Biochemist: How does a small protein grip a surface that mixes charged and greasy side chains with exposed backbone? The target is a two-component system response regulator from an Alphaproteobacteria bacterium.

Target sequence: MGLERLSVLHIDDHANMRKIVSAILRSLGVQFLYQANDGADGIDAMRIYRPDVVIVDWEMQGITGIEFIGLIRKASDSPNPYVPIIFLTSHSDPQHVREARDAGVSEYLIKPVSASALYSRFMSIINRPRPFVSSRDYFGPCRRRNKTYDYKGPERRVSEIMLED

Starting minibinder, 70 residues: QEVIISPFEVWVRNLASIVERKKEELGEEGARRVLRELKERGPEYWKEGRSKLDQKDLLEEIIERERRRR

Computed backbone of the complex, before any changes:
């Protein structure tokens, strides 16, 4: 099952939702699950655990889900500006979808959460990673669907983007 | 204007954060060698259509080999 090695951070301030999502993730084979009950603890957990994927709820007390994404994507001290983020919400209207997209989410998932829907989002992140866009007003996954950004395979050399050298 | 960061570049930056956390264990030079080997071998894994999880395994293999150099 490919998900056994995936580390996942789930951020949600509702204990029942944390239990439901935990049960779903375990049923999918996830063995490295970390949970936080607000955005500040989520930031701390990212620094400590460096998860492969973050699942964050839209409607949280304190730091909201949108604010959390903004901190991850744009703050100078972000633990990982590139982390894949799955955003959980009960909002399906186009305006909320656009707001999430413009904040820099990787995937958008409508409650109630099902195992199949969550699995589909993990597969998209793992097998079809998207390019990122950096501009004055946006940092995050590319928001356009019809662009064939750079999938020419691994012909591009890593040396063009290494930071530590 | 707009700068595009390829999926491969995003993947490398994600894995580099893991190497940074290992810097105390590996030392500055060790961490640099791990990142260089990742840069050299990473494109091969992309050619084979390997998942992000398989590519994480590549990094873990490289780190373990660096540990054994000591």
């Amino acid at each position: 099952m490919g998900l056994e090695r995936l580390s996942v951070l789930h951020i949600d301030d509702h204990a029942n939702m944390r239990k439901i999502v935990s049960a779903i993730l375990r049923s999918l084979g996830v063995q490295f699950l970390y949970q936080a009950n607000d955005g500040a603890d989520g930031i701390d957990a990212m620094r400590i655990y460096r998860p492969d994927v973050v699942i964050v709820d839209w409607e949280m007390q304190g730091i909201t889900g949108i604010e959390f994404i903004g901190l991850i994507r744009k703050a100078s001290d972000s633990p990982n500006p590139y982390v894949p983020i799955i955003f959980l919400t009960s909002h399906s209207d186009p305006q909320h979808v656009r707001e999430a997209r413009d904040a820099g989410v990787s995937e958008y998932l409508i409650k109630p959460v099902s195992a199949s829907a969550l699995y589909s989002r993990f597969m998209s992140i793992i097998n079809r990673p998207r390019p990122f866009v950096s501009s004055r007003d946006y940092f995050g996954p590319c928001r356009r669907r019809n662009k064939t950004y750079d999938y020419k395979g691994p012909e591009r050399r890593v040396s063009e983007i290494m930071l530590e050298d | 204007q707009e700068v595009i960061i390829s999926p491969f570049e995003v993947w490398v930056r994600n894995l580099a954060s893991i190497v940074e956390r290992k810097k105390e264990e590996l030392g500055e030079e060790g961490a640099r060698r791990v990142l260089r080997e990742l840069k050299e071998r990473g494109p091969e894994y992309w050619k084979e259509g390997r998942s992000k999880l398989d590519q994480k395994d590549l990094l873990e293999e490289i780190i373990e080999r660096e540990r054994r150099r000591r």

Structural biologist: It has to cover the nonpolar patches while finding partners for the polar groups it buries. Here the binder's short strand pairs with target F132 and S134, its first helix crosses target Y82 and R50, and its third meets target R5, D52 and I126. All structures and effects here come from comparing computed models, without any measurement.

Biochemist: With that as the baseline, what does K39T+K47Q do in the second helix?

Structural biologist: It is predicted to weaken binding, and the variant has no reliable pose. Neither lysine touches the target consistently, so direct contacts don't explain the loss.

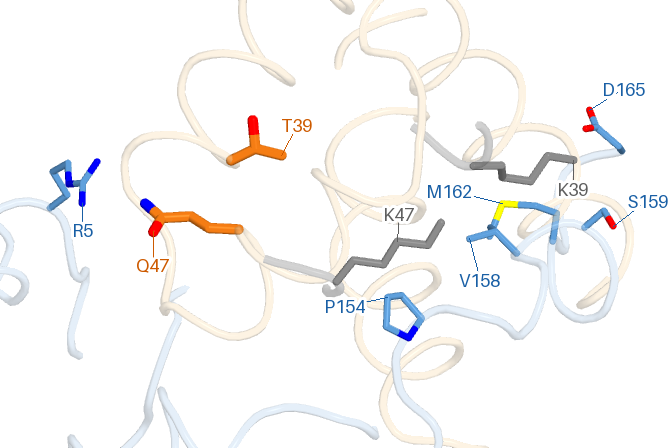
K39T+K47Q laid onto the baseline pose near target R5, P154 and D165, with old side chains gray, new ones orange and target residues blue. Dashes in these pictures mark polar contacts in a single prediction; some don't hold up in repeat predictions, and the text doesn't count them.

Biochemist: And I4Y+E9F, in the strand and first helix?

Structural biologist: The modelled interface deteriorates. Binder I4 rests against target Y149, while E9 has no regular partner. The variant cannot be placed with confidence, leaving it unclear what either aromatic ring does.

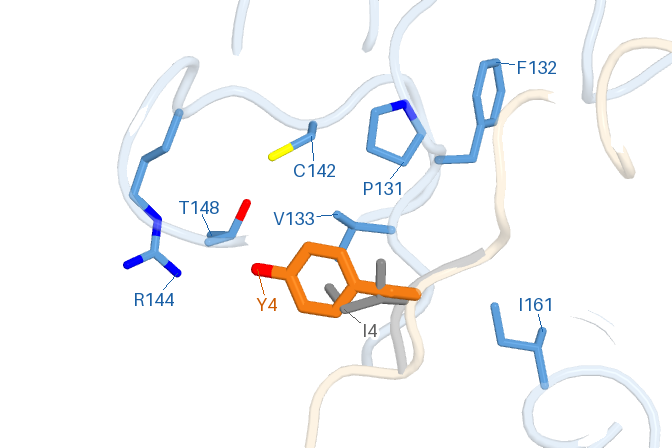
I4Y near target P131, F132 and V133.

Biochemist: What about I4V+W11R, in the same two segments?

Structural biologist: This variant is predicted to bind more tightly and becomes the baseline. The smaller V4 gives up target Y149 and only grazes P131 and F132. Binder W11 had no lasting contact, whereas R11 lies against target P129 and hydrogen-bonds to the I126 backbone. Binder E20 also meets target R50. Arginine's long, polar-tipped chain plausibly helps, though the replacements are not separated.

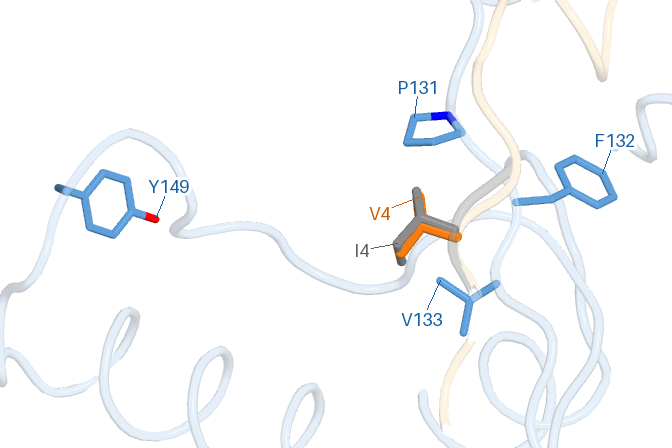
I4V with target P131, F132, V133 and Y149.

Biochemist: How does E2K+I18A fare, near the N-terminus and in the first helix?

Structural biologist: It is expected to bind more weakly. Binder K2 keeps target V133 and adds L163, but the charge reversal removes E2's salt bridge to target R144, a possible cause. Shortening binder I18 ends a faint contact with target D52.

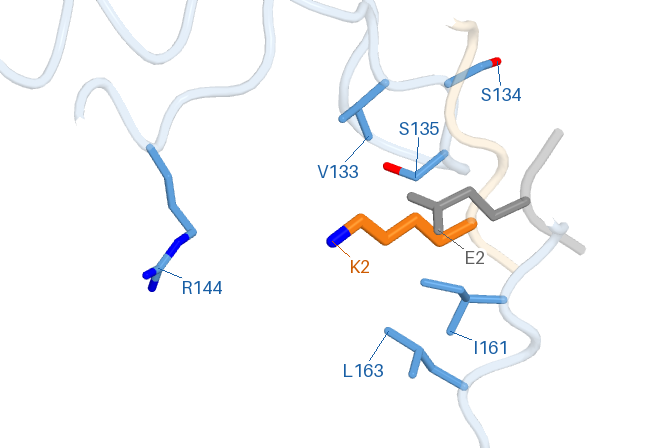
E2K with target V133, R144 and L163.

Biochemist: What comes of W46F+K52Y, in the second and third helices?

Structural biologist: The modelled interface improves greatly, and both replacements join the baseline. Binder W46 had no stable contact in the previous baseline, but F46 settles against target P129. Binder Y52 preserves the lysine's packing and backbone pairing with target I126, and it both lies against and hydrogen-bonds to target D52, where lysine bonded to the backbone. Binder L53 gains target R5, while R13 loses its hydrogen bond to target Y82. Rings often pack well on proline, and tyrosine offers both a flat face and a hydroxyl, so either could contribute.

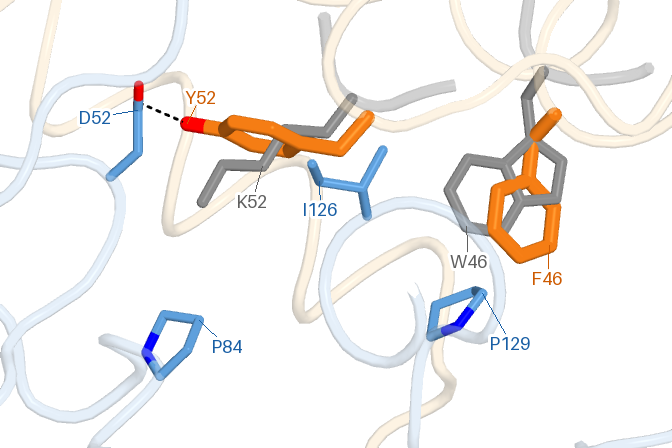
W46F+K52Y with target D52, P84, I126 and P129.

Biochemist: What about V10A+N14Q, a turn apart on the first helix?

Structural biologist: Predicted binding weakens. Binder A10 still touches target Y82 and F132, with less nonpolar surface. Binder N14 hydrogen-bonds to target N80 and the backbone of Y82 and V83. The longer Q14 trades those last bonds for one to the target D52 backbone and reaches P84, suggesting that asparagine's length fits better.

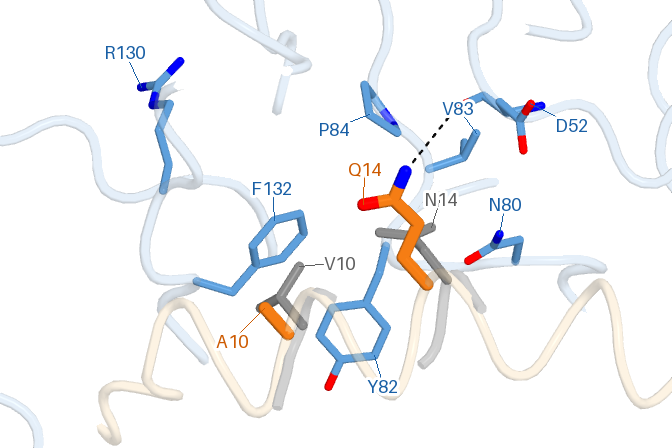
V10A+N14Q with target D52, N80, Y82, V83 and F132.

Biochemist: And V10A+E28S, with the partner replacement in the second helix?

Structural biologist: That is also predicted to weaken binding. Binder position 28 has no persistent target contact with either residue. A10 keeps its aromatic neighbours, but binder N14, though unchanged, loses its bonds to the target Y82 and V83 backbone. Valine may help seat this helix.

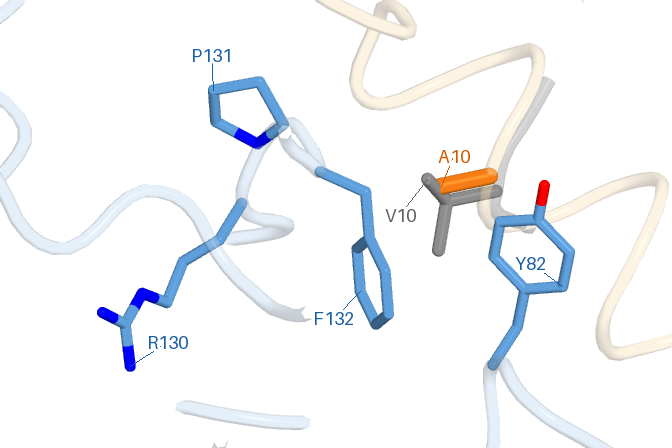
V10A with target Y82, R130, P131 and F132.

Biochemist: What does I18E+E20Y do, further along the first helix?

Structural biologist: The modelled interface deteriorates. Binder E18 loses isoleucine's light touch on target R50 and D52, while Y20 lies against R50 as glutamate did, without the complementary charge. Binder S17 and R21 lose hydrogen bonds to target R50 and the Y49 backbone, so a disturbed polar network may be responsible.

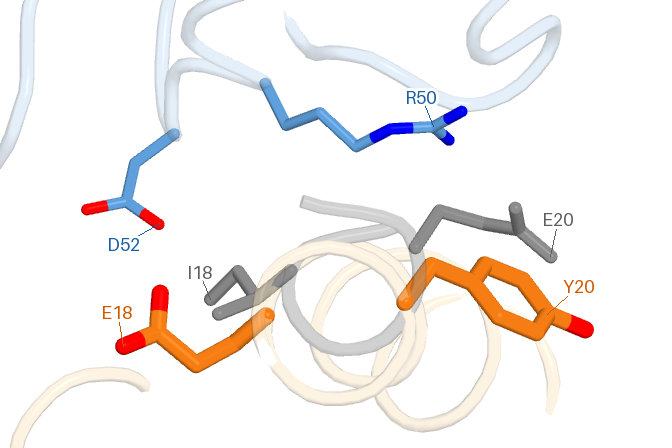
I18E+E20Y with target R50 and D52.

Biochemist: What about I5M+S51A, in the strand and the loop before the third helix?

Structural biologist: It is predicted to bind far more weakly. Binder I5 nestles among target Y82, F132 and F139. M5 keeps the backbone pairing with F132 but loses F139, while binder A51 touches target I126 as serine did. Branched isoleucine probably fills this aromatic patch better than flexible methionine, although losing the serine hydroxyl could also matter.

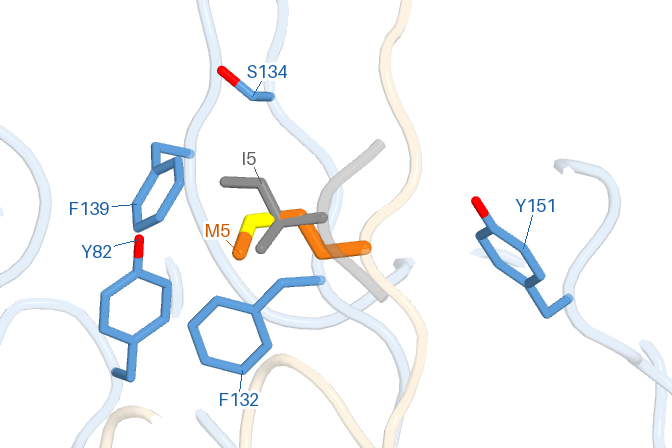
I5M with target Y82, F132 and F139.

Biochemist: And I18S+F46M, in the first two helices?

Structural biologist: The prediction is weaker binding. Binder M46 still meets target P129, but without a flat ring. Binder S18 only brushes target R50, and R21 loses its bond to the target Y49 backbone. Either replacement could account for the decline.

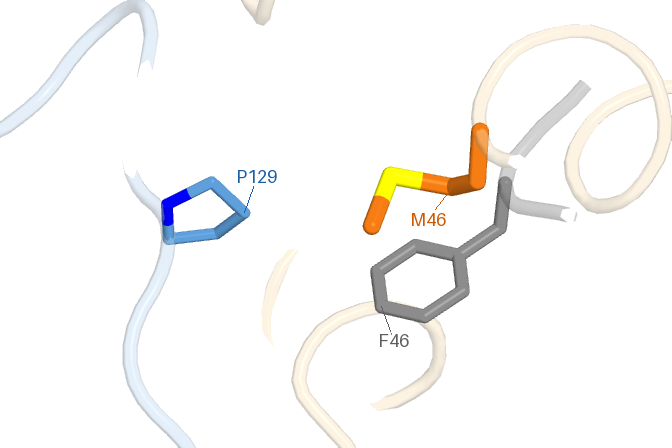
F46M with target P129.

Biochemist: How about V10L+L53T, in the first and third helices?

Structural biologist: The modelled interface deteriorates sharply. Binder L10 adds target P131, but binder I5 loses target Y82 and P7 loses target P129 and R130, as though leucine crowds its neighbours. Meanwhile, binder L53 spans target R5, L6 and I126, and the shorter, more polar T53 retains only L6.

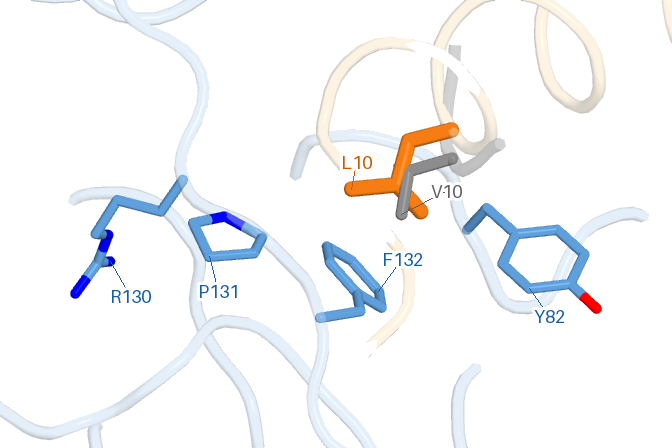
V10L with target Y82, R130, P131 and F132.

Biochemist: What happens with S6L+R21W, at opposite ends of the first helix?

Structural biologist: It is predicted to weaken binding. Binder S6 only skims target P131, and leucine there gains Y151. Binder W21 stays against target R50, but loses arginine's packing and hydrogen bond with Y49, bonding to the I48 backbone instead. Binder S17 also loses its bond to R50. The new contacts apparently fail to repay those losses.

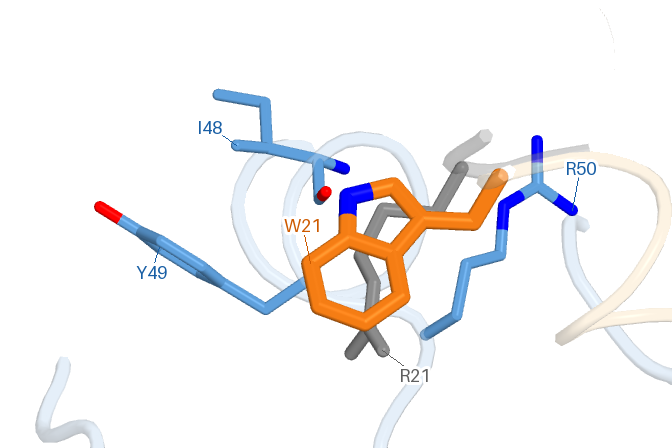
R21W with target I48, Y49 and R50.

Biochemist: And P7Q+K56L, in the first and third helices?

Structural biologist: This variant is expected to bind more weakly. Binder Q7 keeps target P129, R130 and P131 but loses proline's contact with Y149. Binder K56 forms a salt bridge with target D52 and a hydrogen bond to the R5 backbone. Leucine's side chain can make neither and hardly reaches the target, which plausibly contributes.

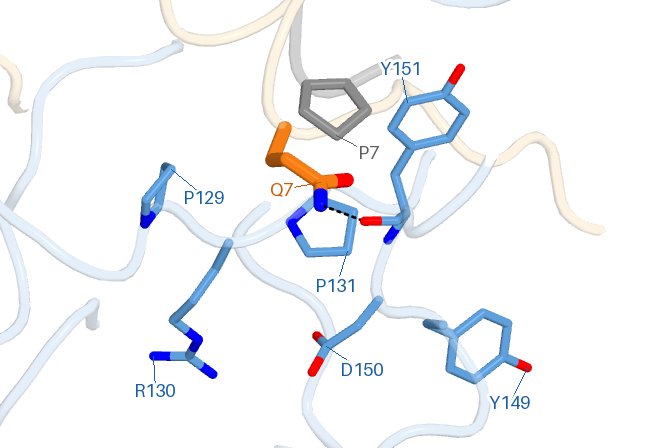
P7Q with target P129, R130, P131 and Y149.

Biochemist: What about V3Y+R13A, in the strand and first helix?

Structural biologist: Predicted binding is essentially unchanged, so the baseline stays, although the variant's pose shifts. Binder position 3 pairs with target S134 through its backbone, which tyrosine preserves, and A13 still touches target Y82. Both positions may be tolerant, unless the effects cancel.

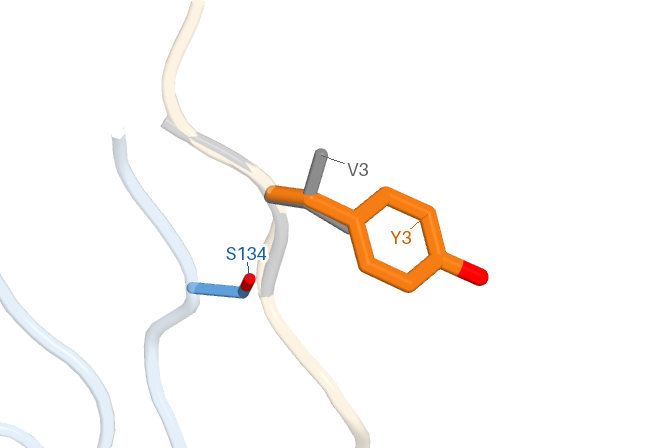
V3Y with target S134.

Biochemist: How does E2N+R11I compare?

Structural biologist: The modelled interface deteriorates. Binder N2 still meets target V133, and I11 still meets target P129. The visible losses lie elsewhere: binder N14's bonds to the target Y82 and V83 backbone, and binder L53's packing on target L6. The effect may therefore be indirect.

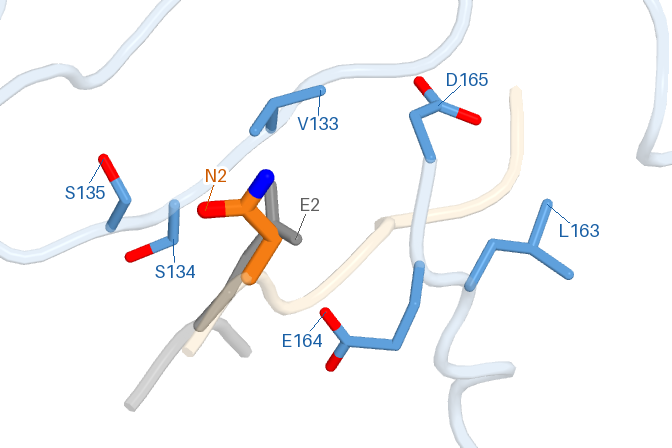
E2N with target V133, S134 and L163.

Biochemist: And V10D+S17Y, both on the first helix?

Structural biologist: It is predicted to bind much more weakly, and no dependable pose emerges. Binder V10 sits against target Y82 and F132, where burying a carboxylate should be costly. Tyrosine replaces the small S17, which hydrogen-bonds to target R50 and touches N80. Without a trustworthy structure, blame remains uncertain.

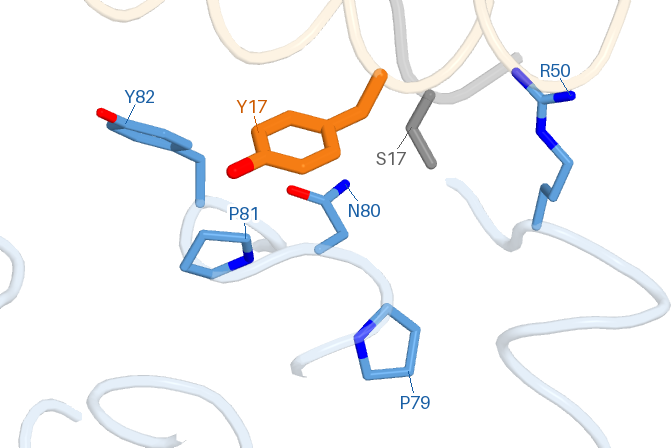
S17Y near target R50, P79, N80 and Y82.

Biochemist: What do the tyrosines of P7Y+R13Y do on that helix?

Structural biologist: Together they are predicted to weaken binding. Binder Y7 keeps target P129 but loses R130, P131 and Y149, while Y13 touches target Y82 as arginine did. Binder E9 gains a salt bridge to target R156, but R21's hydrogen bond and S51's packing disappear. Proline's compact ring seems the better fit.

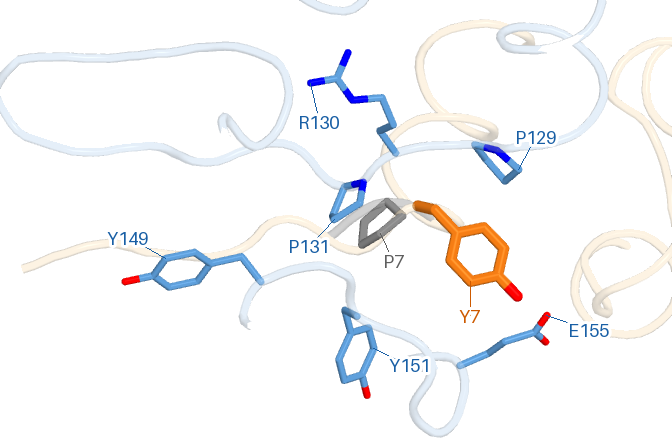
P7Y with target P129, R130, P131 and Y149.

Biochemist: What about S17W+G49E, in the first helix and the loop after the second?

Structural biologist: Modelled binding weakens. Binder W17 spreads across target M46, R50, P51, P79 and N80, with hydrogen bonds to R50 and the P79 backbone. However, the pose shifts, binder N14 loses its bond to target V83, and R21 no longer packs on target Y49. The bulky ring may displace the helix. Binder position 49 has no steady contact either way, though replacing glycine could strain the loop.

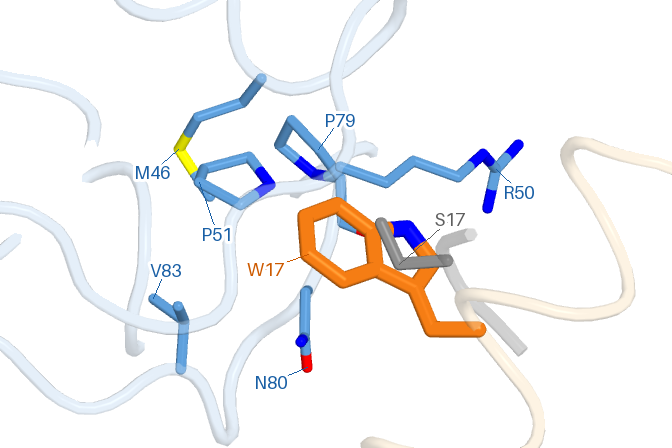
S17W with target M46, R50, P51, P79 and N80.

Biochemist: Which design comes out best overall?

Structural biologist: The one carrying I4V+W11R+W46F+K52Y. It is predicted to bind far more tightly than the start, with a confidently modelled interface.

Final sequence: QEVVISPFEVRVRNLASIVERKKEELGEEGARRVLRELKERGPEYFKEGRSYLDQKDLLEEIIERERRRR

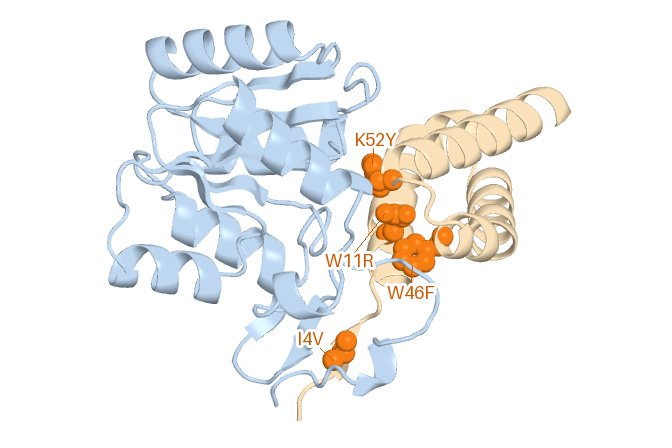
The final complex, with the target pale blue, the binder pale orange and side chains that differ from the start as orange spheres.

Biochemist: So what does this target want from a binder?

Structural biologist: Replacements came in pairs, so individual preferences are inferences. The predictions favor a strand paired with target F132 and S134, with branched, nonpolar I5 and V10 against the aromatic patch around target Y82 and F132. Target P129 suits the binder's compact P7, long R11 and aromatic F46. Around target R5, D52 and I126, they favor the ring and hydroxyl of binder Y52, nonpolar L53, and the complementary charges of K56 and D57. Binder N14, S17 and R21 supply hydrogen bonds of suitable reach between target Y49 and V83.

The predictions argue against resizing or charging binder position 10, methionine at 5, bulky rings at 7 or 17, and giving up leucine at 53 or lysine at 56. Above all, avoid buying a new contact at the expense of the packing and hydrogen bonds around it.